A tyrosine stands out from a helix of the target, a DUF3972 domain-containing protein from Arcobacteraceae, in a stretch otherwise rich in charged and polar side chains. The binder is a 118-residue nanobody, numbered sequentially along its chain rather than by an antibody convention. Nothing here is measured in a laboratory: every structure and every outcome is a computed prediction.

The target sequence is MTNLTLSKKTAFEVTANKAHKLLESLKKYETFKTSNMKDTSYSMKFSGNSDSNKLNKFELTYASILVNDEKDLEKLIKDEISEKVYRHISTLEVLEDVADLKEAIFEFNVKNGLSNKLNYINKKKEHIKLLESYLLKSKASQTPLGDIVSRLKKLKDSVFERNEDFVFEYQFWDKEVIEKELKTIKSRILKHEEEISQINSEKKLVVEFFDSSKDLLGL

The starting binder is QVQLVETGGGLVQAGGSLRLSCATSGFTYSGGPKGWYRQAPGKERELVASIYGSSFINYADSVKGRFTISRDNAKNTISLEMNSLKPDDTAVYYCNIRHPFNPDDNNWGQGTQVTVSS

Predicted structure:
């Protein structure tokens, strides 16, 4: 009797760089499964006993029926059952391995302080976007604030009655201060990136794969 | 470009042995259903042996106990050890390798002749 038992996992010790590459590769097979696995148990859930549901449907050619005795036909059907069961097991194995590899990488990142470094980089990239927008909007020269205030005093002293608000432009940032801050932030991001790269290339973690994932990855 | 090449065929006396191998190149995967099929003159291609990962091996009744299918994932090959050969085993033998997820990705070799003389 055919069992739906998953294979035993095999452990590998790999660098974090390798683990990320293995995850990227294995996820490709995760995305292919839905279009190629329409005969699987998941698709059967909505289709029920419809003739369009291929999960429980077997097709034998008329020539196969004519040339084979009853035991040979049974063997053909059993062979197709073996293939359907294999593809179901392989799907489950890959799905579990993708999830477990993501967890292993997450645990590695926490253990080695990479989560903090990545968070710093992400936050400071948003600071860079804002500061660069200020630089883009910077003018070569600006009217001194005292001259603006002098214009306001002349308007206040006028006998003319104003019914409108006064609108003016004034750059509230110092372009050189922004440029210096950008250089500092970018330098610190680069340092964090170098530290992450060093840890990912030097430190190892244990990852485990079922047979289907091993075979797909060439391990 | 995927290629499958059968080797190990030939002429052998009844009761003799042969070992067929399937050399592969161009595959981006090493898993998937695999098998040996044969076609004798005037007959349809028939299953000889199939292997589905570590889970299942199937044999045709006519070869059970005499033939052994095996795989080597490290070398990306499959083999068929054929013992106690009979004249009825005379056929062209084909290896077949299928994608683990895409059933339409189905690859066949060109075949190797096995001739068993009485």
């Amino acid at each position: 009797m055919t069992n739906l038992t998953l294979s035993k996992k095999t452990a590998f010790e790999v660098t974090a760089n390798k683990a990320h590459k293995l995850l990227e590769s294995l996820k490709k097979y995760e995305t292919f499964k839905t279009s190629n696995m329409k005969d699987t148990s998941y698709s059967m859930k909505f289709s029920g006993n419809s003739d369009s549901n291929k999960l429980n449907k077997f097709e034998l050619t008329y020539a196969s029926i004519l040339v084979n005795d009853e035991k040979d036909l049974e063997k053909l059907i059993k062979d197709e059952i073996s293939e359907k069961v294999y593809r179901h097991i392989s799907t489950l194995e890959v799905l579990e391995d993708v999830a477990d590899l993501k967890e292993a990488i997450f645990e590695f990142n926490v253990k080695n302080g990479l989560s903090n470094k990545l968070n710093y980089i992400n936050k400071k990239k948003e600071h860079i976007k804002l500061l660069e927008s200020y630089l883009l909007k910077s003018k070569a020269s600006q009217t001194p604030l005292g001259d603006i205030v002098s214009r306001l005093k002349k308007l206040k002293d006028s006998v003319f009655e104003r019914n409108e608000d006064f609108v003016f432009e004034y750059q509230f940032w110092d372009k050189e201060v922004i440029e210096k801050e950008l250089k500092t932030i970018k330098s610190r991001i680069l340092k964090h990136e170098e530290e992450i790269s060093q840890i990912n290339s030097e430190k190892k973690l244990v990852v485990e794969f079922f047979d289907s994932s091993k075979d797909l990855l060439g391990l | 470009q995927v290629q499958l090449v059968e080797t190990g065929g030939g002429l052998v006396q009844a009761g003799g042995s042969l070992r067929l191998s399937c050399a592969t190149s161009g595959f981006t995967y090493s898993g998937g259903p695999k098998g040996w099929y044969r076609q004798a003159p005037g007959k349809e291609r028939e299953l000889v042996a199939s292997i589905y990962g570590s889970s299942f091996i199937n044999y045709a009744d006519s070869v059970k106990g005499r033939f052994t299918i095996s795989r080597d994932n490290a070398k990306n090959t499959i083999s068929l050890e054929m013992n106690s050969l009979k004249p009825d085993d005379t056929a062209v033998y084909y290896c077949n390798i299928r994608h683990p997820f895409n059933p339409d990705d189905n690859n066949w070799g060109q075949g190797t002749q096995v001739t068993v003389s009485s």

That tyrosine is the target's Tyr86, against which the starting binder lays Pro33 of CDR1 and Tyr52 of CDR2. Binder framework residues lie near the target's Lys75 and Asp79, while CDR3 reaches its Tyr29, Ser90 and Leu216. Each mutant is made from the running best, initially the starting design, and is compared with it.

Gly53Thr adds a side chain in CDR2, where the glycine only grazes the target's Tyr86. In this mutant, the interaction with the target is predicted to strengthen, and it becomes the running best. Thr53 packs against the target's Tyr86 and Asp211, plausibly filling space that glycine leaves empty. The pose also shifts. The binder's Tyr37 takes over from Ser50 and Tyr52 in hydrogen bonding to the Asp79 side chain, its Glu46 forms a salt bridge with Lys75, and its Gly32 backbone trades Tyr86 for Asp215 as a partner.

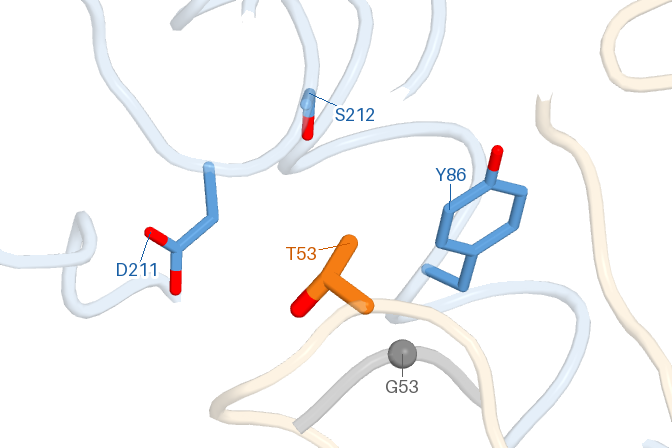
Gly53Thr beside the target's Tyr86, Asp211 and Ser212, with the old side chain in gray, the new one in orange and target residues in blue. These views use one predicted model apiece and draw its polar contacts as dashes; some don't hold up in repeat predictions, and the text doesn't count them.

Phe56Thr replaces a CDR2 ring that rests on the target's Val85 and Tyr86. What it produces is much weaker predicted binding. The mutant has no reliable docked position, probably because a small, partly polar threonine cannot cover this hydrophobic patch.

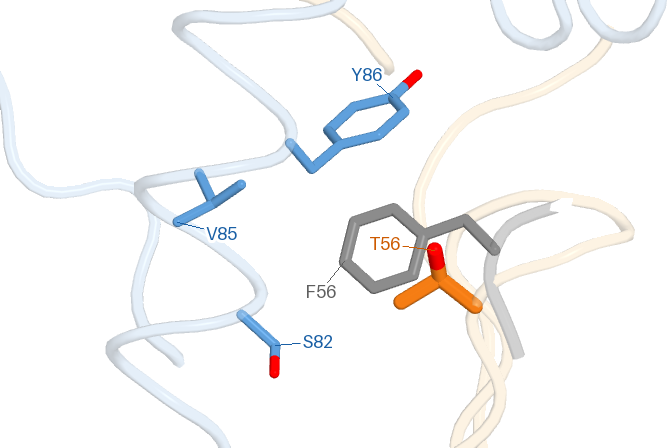
Phe56Thr with the target's Ser82, Val85 and Tyr86.

Gly32Glu, Ser55Gly and Pro103Ser together alter all three CDRs. The Gly32 backbone hydrogen bonds to the target's Asp215, Ser55 does so to Asp211, and Pro103 brushes Arg87. Following these mutations, the modelled complex shows severely impaired binding, with its arrangement left uncertain. A glutamate near Asp215 could be repelled, and glycine lacks serine's hydroxyl, but the contributions cannot be separated.

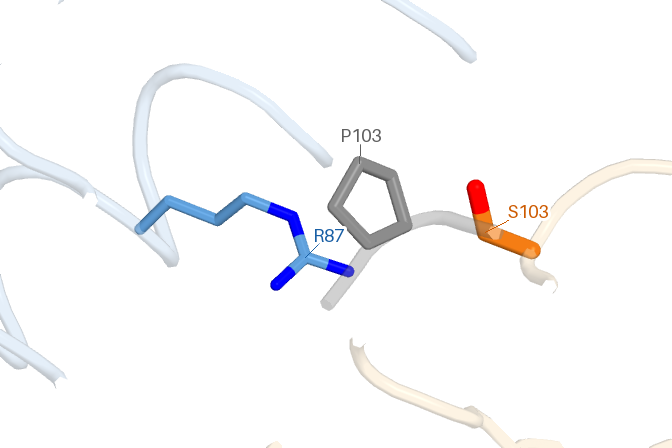
Pro103Ser near the target's Arg87, overlaid on the earlier pose.

Ser54Gly, Ser55Ala and Phe101Tyr come next. In CDR2, Ser54 skims the target's Asp211 and Ser55 hydrogen bonds to it, while in CDR3 Phe101 packs against Tyr29, Phe32, Lys33 and Leu216. The computed call is far worse. No convincing complex emerges. Both this mutant and the preceding one lose the Ser55 hydroxyl, which suggests a role for it without establishing one.

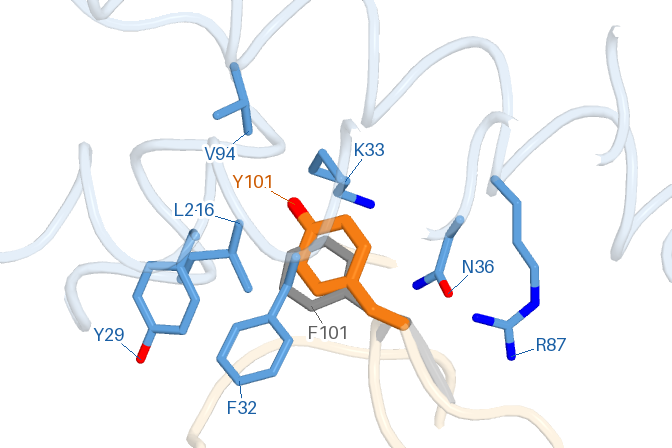
Phe101Tyr among the target's Tyr29, Phe32, Lys33 and Leu216, overlaid on the earlier pose.

Ser30Tyr, Ser54Ala and Phe101Arg revisit two of those positions and add one in CDR1, where Ser30 hydrogen bonds to the backbone of the target's Asp215 and touches Leu216. The bottom line is greatly improved predicted binding, and all three mutations enter the running best. Tyr30 spreads over the target's Leu216, Leu217 and Gly218, while Ala54 remains in slight contact with Asp211. Arg101 packs against Tyr29, Phe32 and Ser90, hydrogen bonds to the Tyr29 backbone and to both the backbone and side chain of Ser90, and pairs its own backbone with that of Lys33.

Arginine seems suited to this spot because its stem can lie against rings while its tip donates hydrogen bonds, which phenylalanine cannot do. Elsewhere, the binder's Pro100 gains contact with Tyr29 and its Gly32 lets go of Asp215. The improvement belongs to the three mutations jointly.

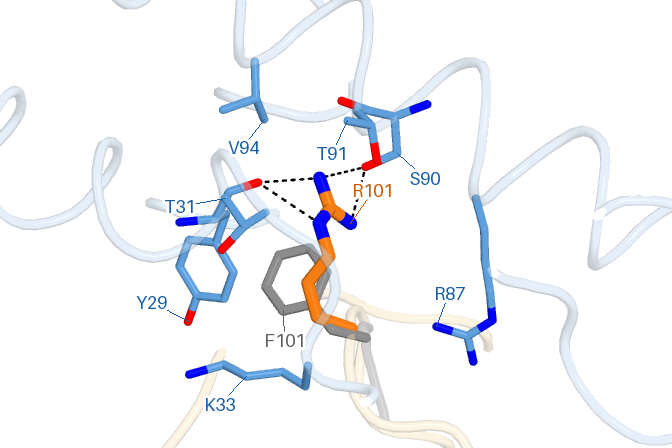
Phe101Arg among the target's Tyr29, Lys33, Arg87 and Ser90.

Arg101Lys keeps the positive charge but changes the group that bonds to the target's Tyr29 and Ser90. In this mutant, the modelled interaction with the target is weakened. Lys101 retains the packing on Tyr29 and Phe32 and the backbone pairing with Lys33, but loses the side-chain hydrogen bonds. The broad guanidinium group therefore appears to supply something that charge alone does not.

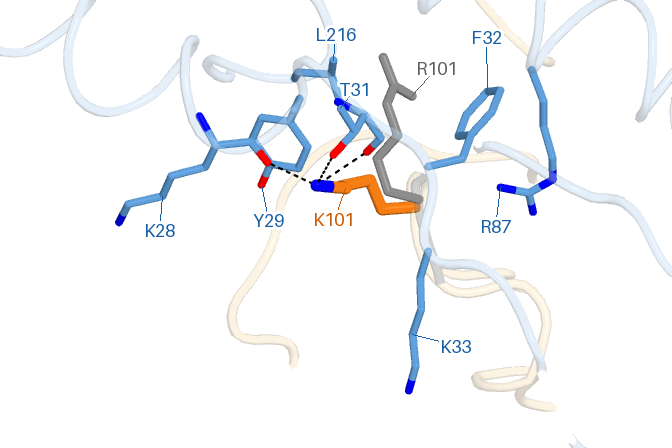
Arg101Lys with the target's Tyr29, Phe32 and Lys33.

Ser50Thr, Asn58Glu and Arg101Gly combine a change at a serine that hardly reaches the target's Asp79, another at an asparagine bonded to Ser82, and removal of the arginine side chain from Tyr29 and Ser90. What they produce is far weaker binding in the prediction. Thr50 makes no lasting contact, Glu58 keeps the bond to Ser82 but brings a negative charge close to Asp79, and Gly101 only skims the surface. The binder's Tyr30 also leaves Leu216 and Leu217. New contacts from its Glu44 to Asn68 and its Pro103 to Lys33 evidently do not compensate.

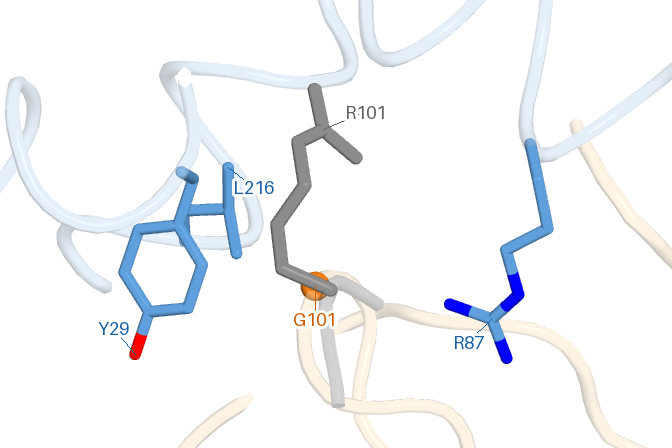
Arg101Gly with the target's Tyr29, Arg87 and Leu216, the old binder overlaid on the new pose.

Ala54Ile enlarges a CDR2 residue that lightly touches the target's Asp211. Following this mutation, the complex is expected to show sharply impaired binding. Its geometry is no longer well defined. Since both serine and alanine fit here, a bulky, branched hydrocarbon may crowd the aspartate or strain the loop.

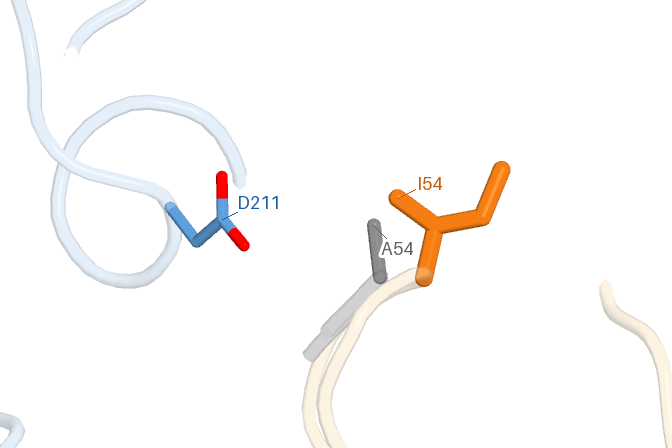
Ala54Ile beside the target's Asp211, overlaid on the earlier pose.

Arg101Gly, now alone, removes the side chain that engages the target's Tyr29, Phe32 and Ser90. The predicted call is much worse. The binder finds no dependable placement, probably through lost contacts and a looser CDR3. This mutation could thus account for the decline of the earlier triple mutant, leaving the effects of its two companions open.

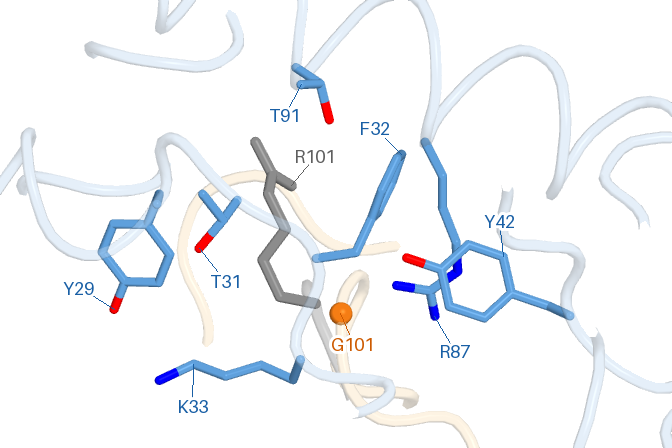
Arg101Gly with the target's Tyr29, Phe32 and Lys33, overlaid on the earlier pose.

Pro100Gly alters the neighbouring CDR3 residue, which packs against the target's Tyr29 and Leu216 and hydrogen bonds through its backbone to Arg87. The bottom line is far poorer computed binding, with no trustworthy model of the complex. Proline offers both a nonpolar surface and a constrained backbone that may position the binder's Arg101, and glycine offers neither.

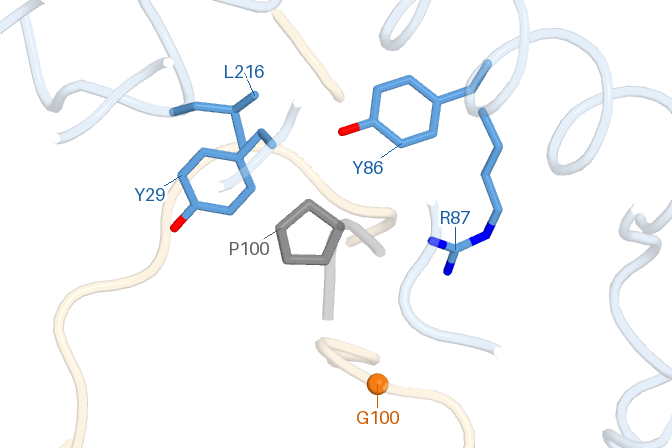
Pro100Gly among the target's Tyr29, Arg87 and Leu216, overlaid on the earlier pose.

Gly31Ser adds a small side chain in CDR1, at a point of faint contact with the target's Asp215. In this mutant, the predicted interaction is greatly weakened. Ser31 itself only grazes Asp215 and Leu216, but the adjacent Tyr30 loses its packing on the target's Leu216, Leu217 and Gly218. Glycine may permit a backbone shape that holds the tyrosine in place.

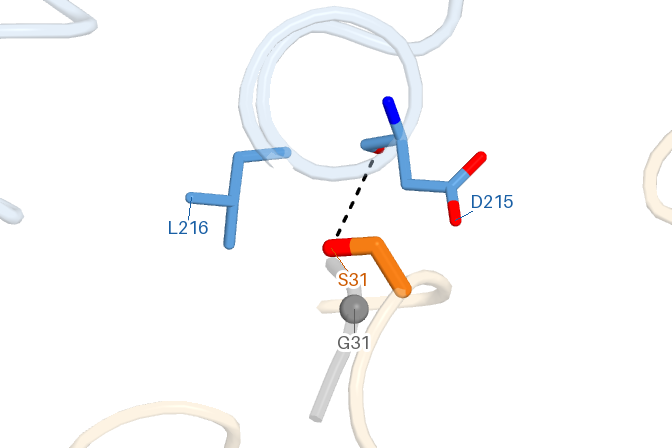
Gly31Ser beside the target's Asp215 and Leu216.

Pro33Asp puts a carboxylate where the CDR1 proline lies against the target's Tyr86. What results is much weaker modelled binding, and the docking becomes uncertain. Aspartate is a poor partner for an aromatic face, and it may also be repelled by the target's nearby Glu83 or fail to preserve the loop's shape.

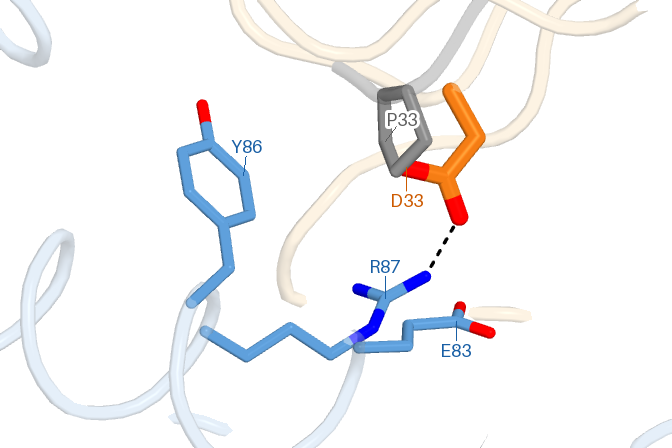
Pro33Asp with the target's Glu83, Tyr86 and Arg87.

Tyr52Asn, Ala54His and Pro100Phe change CDR2 and CDR3 together. Tyr52 packs along the target's Ser82, Glu83 and Tyr86 and bonds to the Glu83 backbone, Ala54 is just within reach of Asp211, and Pro100 rests on Tyr29 and Leu216. Following these mutations, the complex shows heavily impaired predicted binding. No credible pose remains. Loss of the tyrosine ring, bulk at position 54 and loss of the proline are all plausible causes.

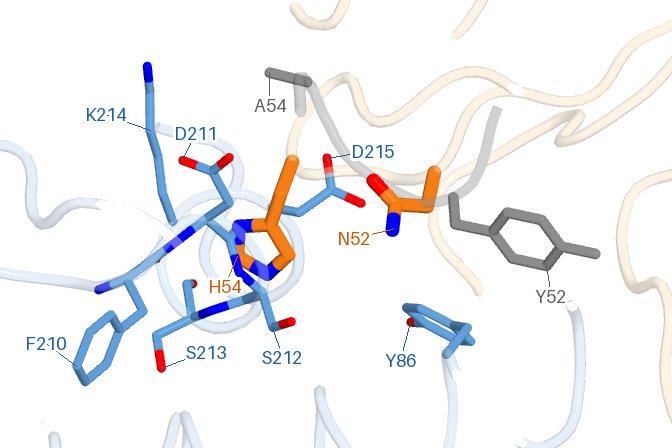
Tyr52Asn and Ala54His near the target's Tyr86, Asp211 and Asp215, overlaid on the earlier pose.

Arg101Phe restores the starting residue in place of the arginine bonded to the target's Tyr29 and Ser90. The computed call is far worse, and the mutant cannot be placed with confidence. Phenylalanine did support a pose in earlier designs, but alongside the binder's Tyr30 and Ala54 its packing is apparently insufficient. The earlier large gain thus seems to depend on arginine, although arginine alone may not explain it.

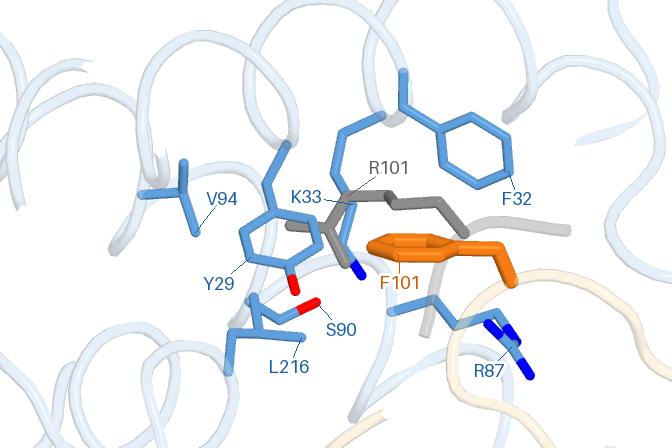
Arg101Phe among the target's Tyr29, Phe32, Ser90 and Leu216.

Asn96Tyr changes a residue at the base of CDR3 that has no persistent contact with the target. The bottom line is much poorer predicted binding. Tyr96 makes no such contact either, yet the binder's Tyr37 loses its packing on Asp79, and its Tyr52 and Arg98 lose contacts with Glu83. The effect is presumably indirect, with the large ring disturbing neighbouring binder residues.

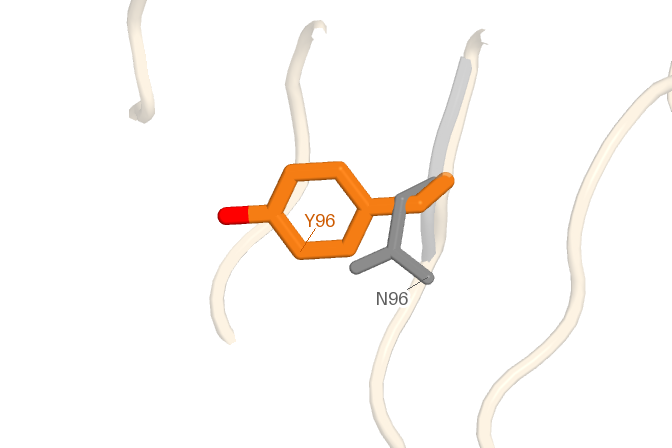
Asn96Tyr, with the old binder overlaid on the new pose and no target residue close enough to draw.

Thr53Ile, Asn96Phe and Asp104Arg alter the threonine that packs on the target's Tyr86 and Asp211, together with two CDR3 residues lacking stable contacts. In this mutant, the interaction is expected to weaken greatly. No well-supported complex is obtained. An aromatic residue at position 96 again accompanies a decline, but the lost hydroxyl or the charge reversal could also contribute.

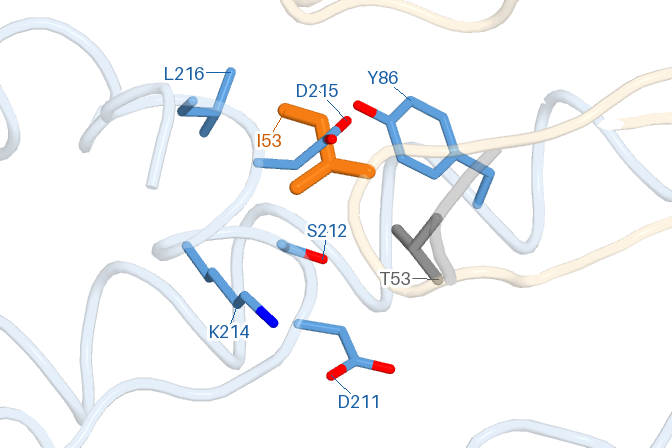
Thr53Ile with the target's Tyr86, Asp211 and Asp215, overlaid on the earlier pose.

Gly32Trp, Arg101Phe and Pro103Val replace the arginine at the target's Tyr29 and Ser90, along with a glycine and a proline that lightly touch Tyr86 and Arg87, respectively. What they produce is far weaker computed binding, without a settled pose. Arg101Phe does as much alone, so little can be inferred about the other two mutations.

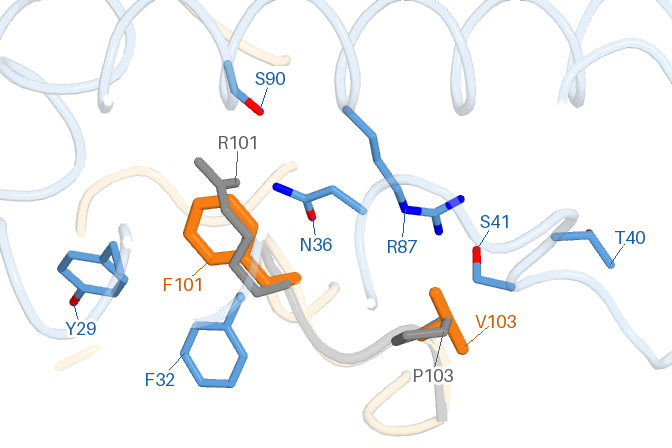
Arg101Phe and Pro103Val with the target's Tyr29, Phe32, Arg87 and Ser90.

Ser50Thr, by itself, adds a methyl group to the CDR2 serine at the edge of the target's Asp79. Following this mutation, the complex shows improved predicted binding, and the mutant becomes the running best. Thr50 has no consistent target contact, so its own contacts do not explain the gain. It may adjust its neighbours, since the binder's Tyr52 gains a hydrogen bond to Glu83, Asn58 packs on Ser82, and Asp61 forms a salt bridge with Lys78. In exchange, its Thr53 leaves Tyr86, Arg98 no longer packs on Glu83, and His99 loses a backbone bond to Arg87. A favourable mutation can evidently be masked, as this one was in the triple mutant.

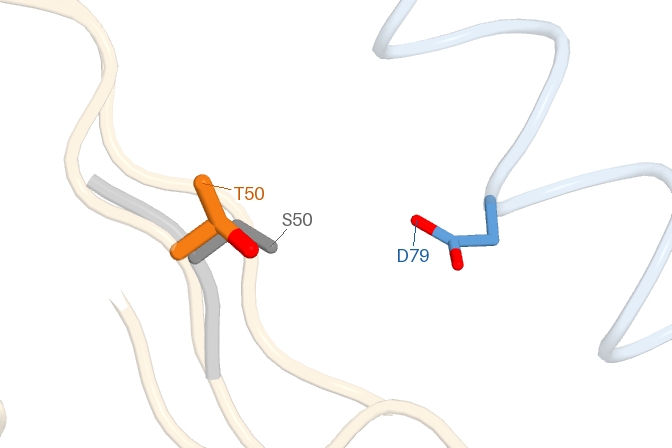
Ser50Thr near the target's Asp79.

This mutant is the best design overall, carrying Ser30Tyr, Ser50Thr, Gly53Thr, Ser54Ala and Phe101Arg. It is predicted to bind far better than the start, although its modelled interface is only moderately certain.

Its sequence is QVQLVETGGGLVQAGGSLRLSCATSGFTYYGGPKGWYRQAPGKERELVATIYTASFINYADSVKGRFTISRDNAKNTISLEMNSLKPDDTAVYYCNIRHPRNPDDNNWGQGTQVTVSS

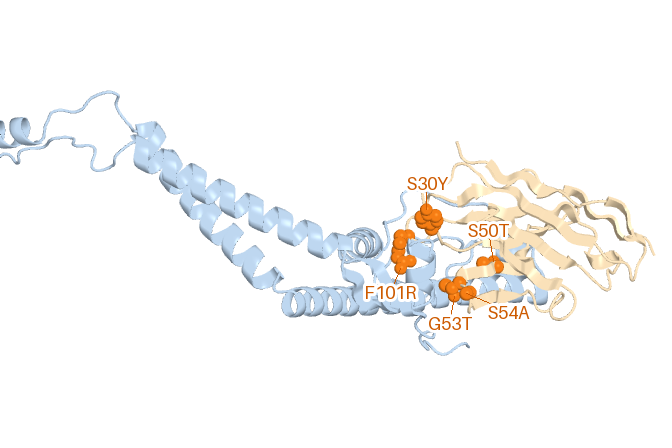
The whole final complex, with the target in pale blue, the binder in pale orange and side chains that differ from the start as orange spheres.

Against this target, the predictions favor rings over the exposed nonpolar surfaces: binder Pro33, Tyr52 and Phe56 around the target's Tyr86, Tyr30 over Leu216 and Leu217, and Pro100 against Tyr29 and Leu216. At binder position 101 they favor arginine, which combines packing with hydrogen bonds to the target's Tyr29 and Ser90, over lysine, phenylalanine or glycine. The target's acidic residues are met by donors and positive charges, with Tyr37 at Asp79, Arg98 at Glu83, Ser55 at Asp211 and Arg71 at Asp215, though none of these binder residues is tested alone.

The predictions also favor modest side chains at the binder's supporting positions, namely threonine at 50 and 53, a small residue at 54, glycine at 31 and asparagine at 96. They argue against bulk at 54 or 96, against shrinking the side chains at 56, 100 or 101, against aspartate at 33 and, more tentatively, against other negative charges beside the target's aspartates.